Shaping a Minibinder Against a Protein Tyrosine Phosphatase

The starting design is a helical minibinder of 92 residues that lays its second helix across several loops of a protein tyrosine phosphatase from Cytophagales. All structures and binding effects described here are computed predictions rather than measurements.

Target sequence: MSMVKVLFVCLGNICRSPMAEAIFNRQLKERGLSDQIASDSAGTSRYHIGADPDPRTIDCSITNNTPIDHKARQVRIEDFHEFDYVLAMDQNNYRDIASVFKKEHPHFHLMREFDERRDSLDVPDPYFGGMDGFQQVYDMLWRASDKLIDSIARENNL

Starting binder sequence: MTAEELGKRFKKIKKTVKFTKEEFALFHYAFAVLREAYEAMDKGRITEKLIREAERLIEELEEAGDPILDEFLEEAKELLEELRRRYEEQNQ

A model of the two together, with the target as the first chain:
């Protein structure tokens, strides 16, 4: 009945956050939680609105059997009301979101808070590099997303 | 210029320049458009959409008037001329 809604946010909404959304949705399906938890993704930049994910993001997602279905959009004020969890991909994204909305949110986190192997709180932007960077981001997001679902399930008695 | 060369160039600039949020967002967009332009010319498939994106990038860079980004403005202008020329050749 009451869906838990999760929003993943990066700069462009063409690399990291669409990948996070796709990974999260796949893990929800594997856990049988798709009827209780839903997700979306958005970007802080206006420049990519309406775009498909970066072709390298798409290639990476297909290679890992985690296909993406998303068009880039910009994060909106309404997202803070609509989403129970907001996950920023890096500290710049976090700061940008916080500075615009200027409001407390009970579950506004950095994605890598949930990565038990983290060497940083940032999911690095693979945008300017090659395919190896995209696979590294995929692996980080897989680990973080898995533990994020654990946390959400626990907090919502799922 | 290859996508790899462009990526290395942009990564180096990212490491040395302290961008404001808006500057970085535009820098990021510039990479997307320039990368697509170089790939399209290499593969010989120029689209109207790409030409419009190049025109938009130029407008955004001119509006910003940011010396840090001027090299991308000049590069985008050169690429737009070449994209238009090749697009017209494709459609003859």
């Amino acid at each position: 009945m009451s869906m838990v809604k999760v929003l993943f946010v990066c700069l462009g909404n063409i690399c990291r956050s669409p990948m996070a959304e796709a990974i999260f949705n796949r893990q929800l399906k594997e856990r049988g939680l798709s009827d209780q938890i839903a997700s979306d993704s958005a970007g802080t930049s206006r420049y990519h609105i309406g775009a498909d994910p970066d072709p390298r993001t798409i290639d990476c997602s297909i290679t890992n059997n985690t296909p993406i279905d998303h068009k880039a959009r910009q994060v909106r004020i309404e997202d803070f009301h609509e989403f129970d969890y907001v996950l920023a991909m890096d500290q710049n994204n976090y700061r940008d979101i916080a500075s615009v909305f200027k409001k407390e949110h009970p579950h506004f986190h950095l994605m890598r808070e949930f990565d038990e192997r983290r060497d940083s709180l940032d999911v690095p932007d693979p945008y300017f590099g090659g395919m190896d960077g995209f696979q590294q981001v995929y692996d980080m997001l897989w680990r973080a997303s898995d533990k994020l679902i654990d946390s959400i399930a626990r907090e919502n008695n799922l | 210029m290859t996508a790899e060369e462009l990526g290395k160039r942009f990564k180096k600039i990212k490491k040395t320049v302290k961008f404001t949020k808006e500057e970085f967002a535009l820098f990021h967009y510039a990479f997307a458009v320039l990368r697509e332009a170089y790939e399209a010319m290499d593969k010989g498939r120029i689209t109207e959409k790409l030409i419009r994106e190049a025109e938009r990038l130029i407008e955004e860079l001119e509006e910003a008037g940011d010396p840090i980004l001027d090299e991308f403005l000049e590069e985008a202008k050169e690429l737009l001329e070449e994209l238009r020329r090749r697009y017209e050749e494709q459609n003859q």

In binder helix 2, His28 lies among target Leu11, His48 and Tyr127. On one side, binder Phe24, Phe27 and Phe31 join helix 1 around target Phe128. On the other, binder Ala25, Leu26 and Tyr29 meet target Tyr47, as do Arg56 and Glu60 of binder helix 3. Each step alters the template, the best design so far, and is compared with it.

Step 1 combines Lys21 to Leu, Glu22 to Lys and Ala25 to Gln, which make predicted binding weaker. Position 21 still touches target Asp96, position 22 loses a faint contact with target Tyr47, and Gln25 reaches target Ser45 as well as Tyr47. Binder His28 and Arg56 lose backbone hydrogen bonds, suggesting a shifted fit, but no single substitution can be blamed.

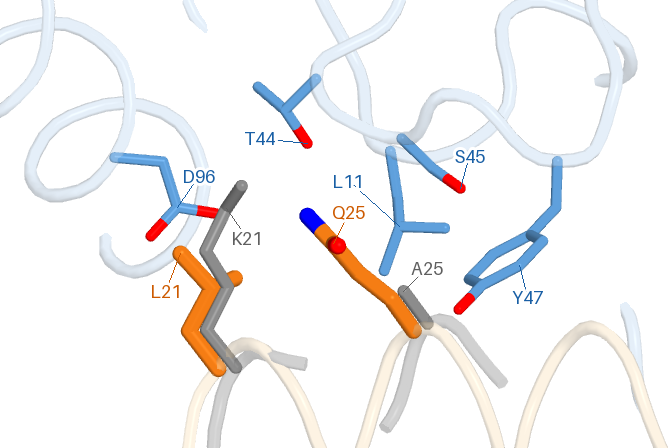
Ala25 to Gln and Lys21 to Leu, with old side chains in gray, new ones in orange, and target residues including Ser45, Tyr47 and Asp96 in blue. Throughout, dashed lines are the polar contacts of just the one model drawn; a bond that most other predictions lack is treated as absent in the text.

If the binder undergoes Phe24 to Gln, as in step 2, its complex is expected to form less readily. The phenyl ring rests against target Leu11 and Phe128, whereas glutamine only grazes target Leu11 and Asn92. A polar amide appears to be a poor partner for this hydrophobic patch.

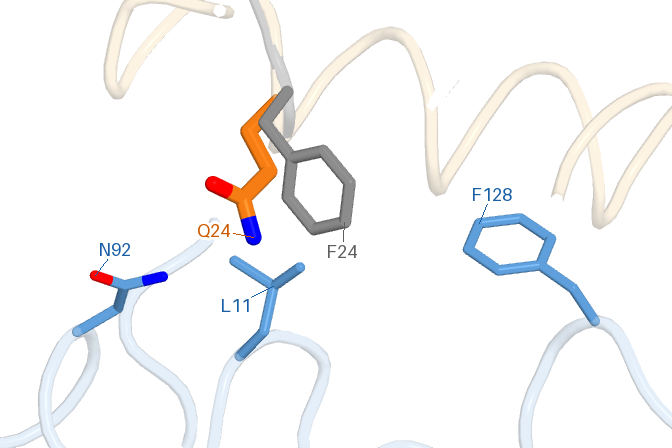
Phe24 to Gln, with target Leu11, Asn92 and Phe128.

For the binder carrying Lys8 to Trp in step 3, predicted association is on par with the template. Both side chains merely brush target Phe128, so the large ring probably has little to bury itself against. The starting design remains the template.

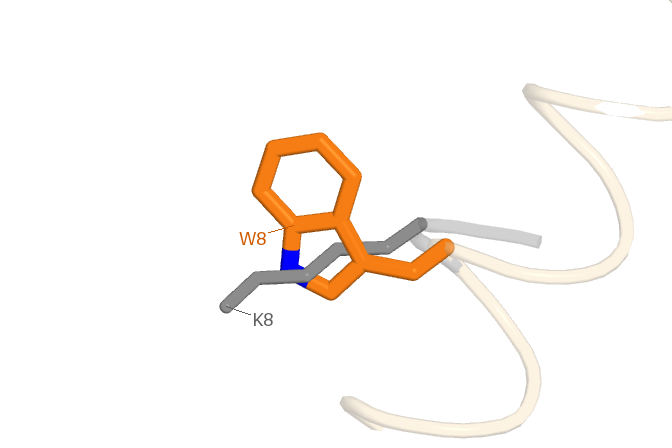
Lys8 to Trp, with no target residue near enough to draw.

Step 4, Glu39 to Met, gives what is predicted to be a better binder. Neither residue holds a steady contact with the target, so the contacts do not explain the gain. Met39 is carried forward.

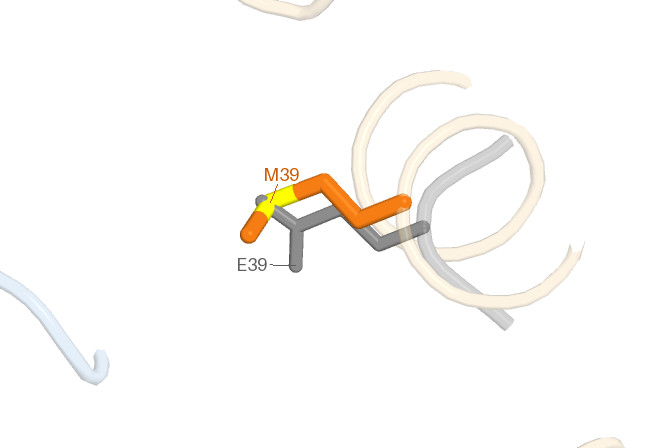
Glu39 to Met, with no target residue within drawing range.

Step 5, Ala32 to Val, probably impairs binding, according to the model. Alanine offers a backbone hydrogen bond to target Tyr127, while valine presses against target His48 and Tyr127. Meanwhile binder His28 loses its packing with His48 and its backbone hydrogen bond to Tyr127. The branched side chain may crowd this histidine, one helical turn away, and Ala32 stays.

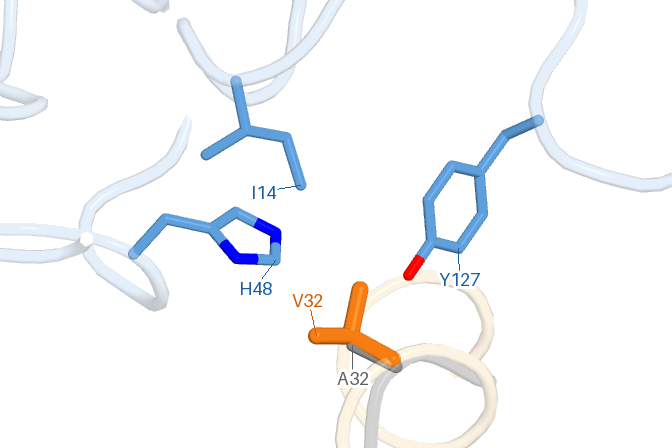
Ala32 to Val, with target Ile14, His48 and Tyr127.

After His28 to Trp in step 6, the binder is predicted to bind more tightly. Tryptophan keeps the contacts with target Leu11, His48 and Tyr127 and extends to Gly12, Ile14, Asp125 and Phe128. A hydrogen bond to target Asp125 replaces those the histidine makes. The indole seems to fill the space between the loops more completely while offering its NH to a carboxylate. Trp28 enters the template.

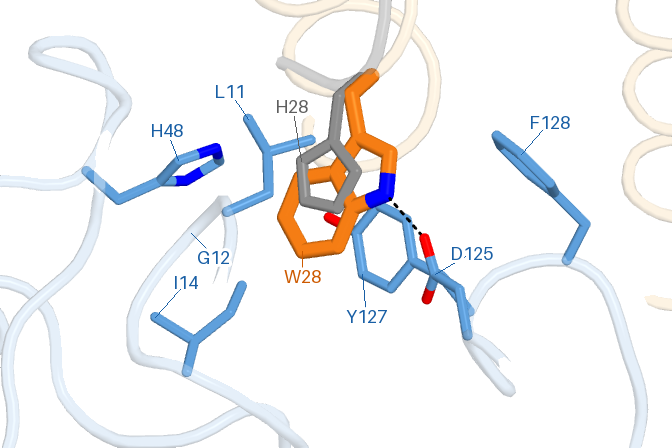
His28 to Trp, with target Leu11, Gly12, Ile14, His48, Asp125, Tyr127 and Phe128.

In step 7, Glu36 to Gln leaves computed binding about the same. Neither side chain engages the target steadily in this template, which may be why removing the charge matters little. Glu36 is retained.

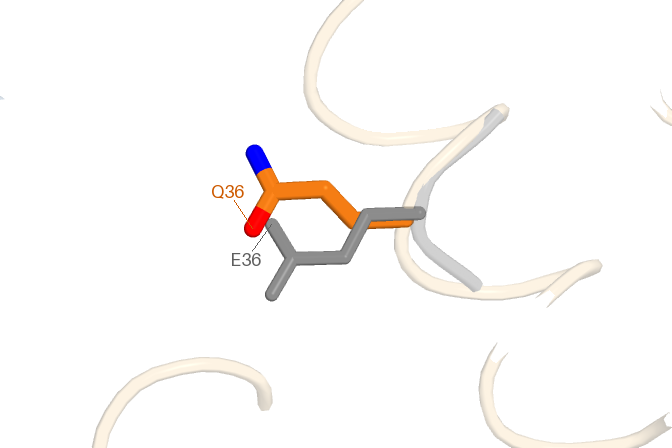
Glu36 to Gln, with no target residue close enough to show.

If the binder undergoes Phe10 to Tyr, Lys11 to Phe and Phe31 to Ala together, as in step 8, the modelled complex forms more readily. All three positions touch target Phe128 before and after, but position 31 gives up target Tyr127. Binder Arg35 now lies against both target rings, while binder Lys14 and Phe27 leave Phe128. The smaller Ala31 may make room for this rearrangement, though the individual effects cannot be separated. All three substitutions are kept.

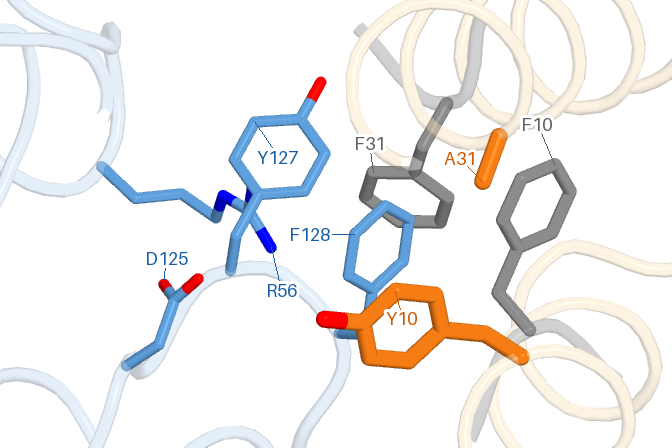
Phe31 to Ala and Phe10 to Tyr, with target Arg56, Asp125, Tyr127 and Phe128.

For the binder carrying Arg35 to Ile in step 9, predicted association is strongly disfavored relative to the template. Binder Arg35 sits near target Arg56, so removing its charge might seem helpful. However, arginine covers target Tyr127 and Phe128, and isoleucine reaches only Tyr127. A long side chain with a flat, cationic end suits aromatic rings, and this apparently outweighs the repulsion.

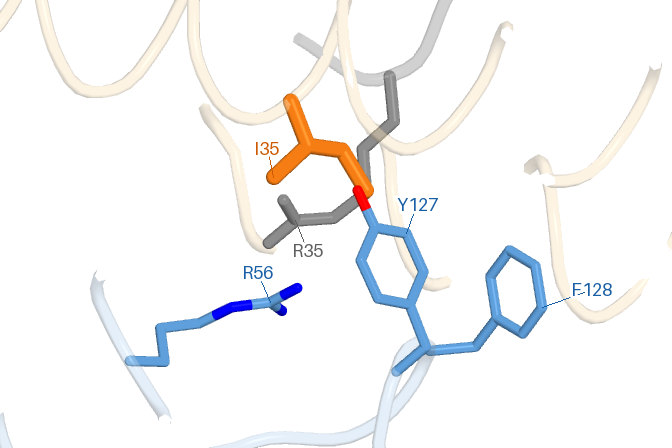
Arg35 to Ile, with target Arg56, Tyr127 and Phe128.

Step 10 joins Arg35 to Ile with Glu36 to Gln and binder Arg56 to Lys, and the prediction is a far worse binder. Ile35 again misses target Phe128. Glu36, which in this template hydrogen bonds to target Tyr127, gives way to a glutamine that engages target Asp54 and Pro55. Lys56 keeps the hydrogen bond to the backbone of target Tyr47 but loses the packing. Step 9 suggests that Ile35 alone could account for the decline.

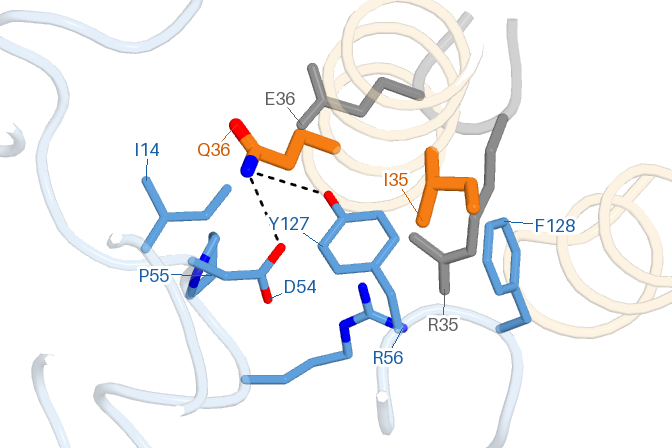
Arg35 to Ile and Glu36 to Gln, with target Asp54, Pro55, Arg56, Tyr127 and Phe128.

Step 11, comprising Glu22 to Asp, Tyr29 to Phe and Ala32 to Val, probably makes no difference to modelled binding. Position 22 still lacks a stable contact, Phe29 touches target His48 as well as Tyr47, and position 32 stays against target Tyr127. Valine may be easier to accommodate beside Trp28 than beside histidine, or the effects may offset one another. The template is unchanged.

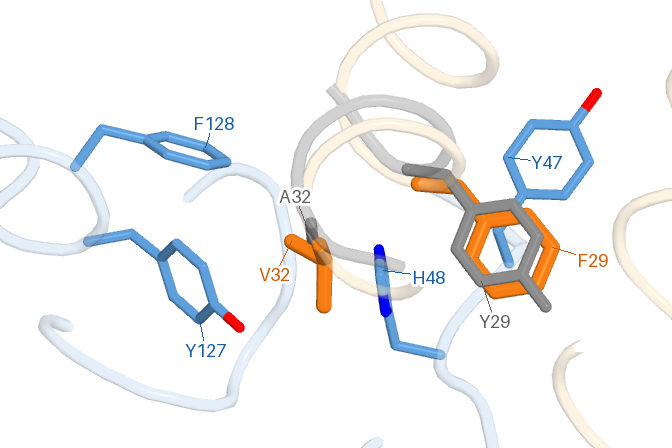
Ala32 to Val and Tyr29 to Phe, with target Tyr47, His48, Tyr127 and Phe128.

After Tyr29 to Trp in step 12, the binder is expected to bind as before. The larger ring keeps target Tyr47 and adds His48, and binder Glu22 gains a salt bridge to target Arg46 and a hydrogen bond to Tyr47. Additional contacts do not guarantee a better design, and Tyr29 stays.

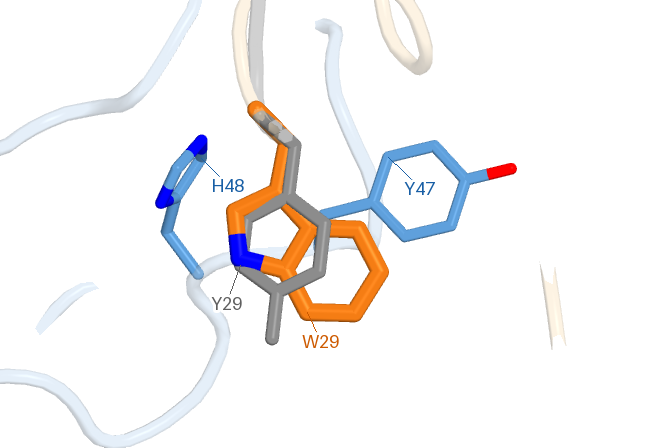
Tyr29 to Trp, with target Tyr47 and His48.

In step 13, Lys21 to Asn, Tyr29 to Trp and Glu60 to Asp make predicted binding weaker. Asn21 gains a hydrogen bond to target Asp96, and Trp29 again adds target His48. However, the shorter Asp60 loses the glutamate's salt bridge to target Arg46, and binder Arg56 loses its hydrogen bond to the backbone of target Tyr47. Since Trp29 alone is neutral, these losses are a plausible cause, although Asn21 cannot be excluded.

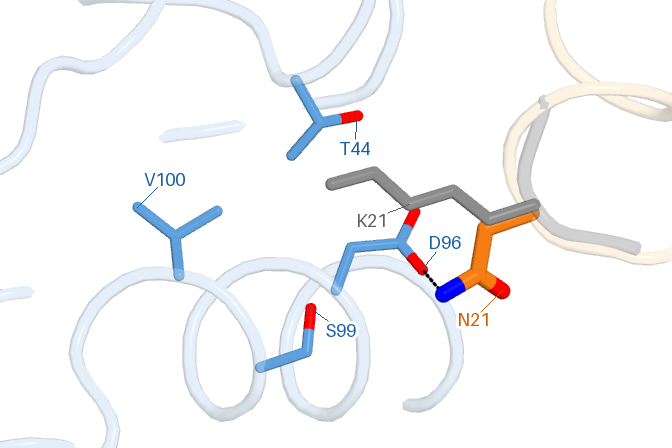
Lys21 to Asn, with target Thr44, Asp96, Ser99 and Val100.

If the binder undergoes Tyr29 to Phe alone, as in step 14, its complex is predicted to form less readily. Both rings lean on target Tyr47, so the contacts do not reveal why the hydroxyl matters. The accompanying substitutions in step 11 may mask this cost.

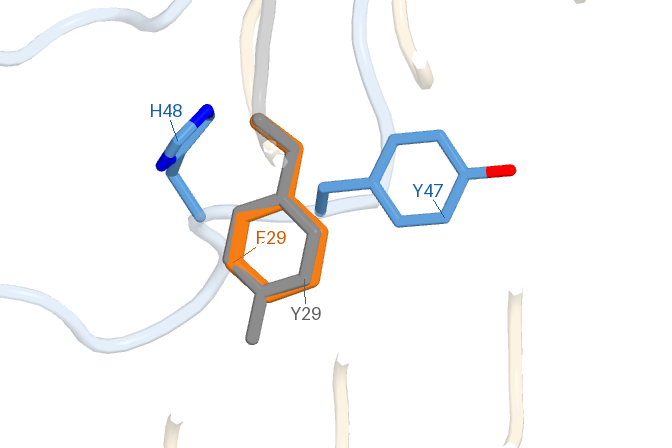
Tyr29 to Phe, with target Tyr47 and His48.

For the binder carrying Trp28 to Tyr in step 15, computed association is strongly disfavored relative to the template. Tyrosine touches the same target residues and also hydrogen bonds to target Asp125. Yet binder Ala31 loses target Phe128, and binder Arg35 loses both Tyr127 and Phe128, while binder Lys14 and Phe27 regain Phe128. The shape of the indole may be what seats its neighbors against this loop.

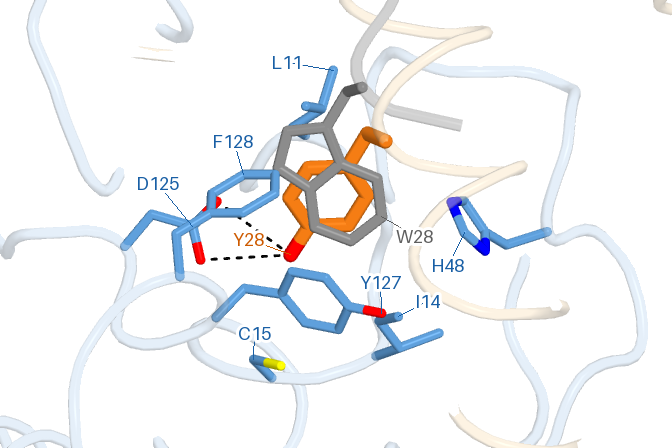
Trp28 to Tyr, with target Leu11, Ile14, His48, Asp125, Tyr127 and Phe128.

The best design is the template from step 8, which carries Phe10 to Tyr, Lys11 to Phe, His28 to Trp, Phe31 to Ala and Glu39 to Met. It is predicted to bind far better than the starting design, and its interface is modelled with confidence.

Final binder sequence: MTAEELGKRYFKIKKTVKFTKEEFALFWYAAAVLREAYMAMDKGRITEKLIREAERLIEELEEAGDPILDEFLEEAKELLEELRRRYEEQNQ

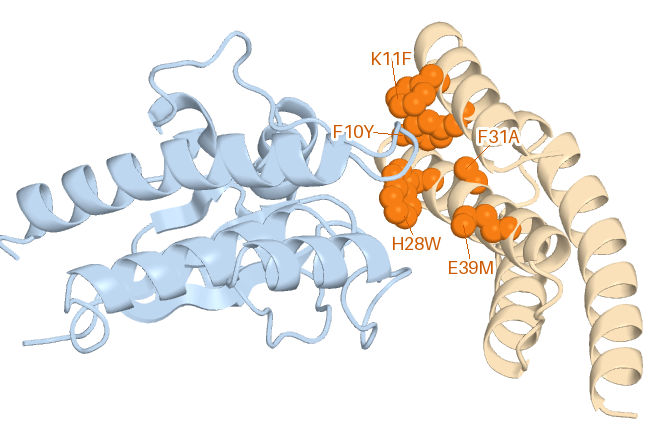
The final complex, with the target in pale blue, the binder in pale orange, and side chains that differ from the start as orange spheres.

Against this target, the predictions favor tryptophan at binder position 28, bonded to target Asp125, with a hydrophobic ring at 24 against target Leu11 and arginine at 35 across target Tyr127 and Phe128. Binder Tyr10, Phe11 and Ala31 are favored as a set around Phe128, and Met39 helps for reasons the contacts leave open. Beside target Tyr47, they favor tyrosine or tryptophan at binder position 29 and, on evidence from combined substitutions only, a small residue at 25 and a glutamate at 60 that reaches target Arg46. They argue against glutamine at binder position 24, histidine or tyrosine at 28, phenylalanine alone at 29, valine at 32 beside His28, and isoleucine at 35.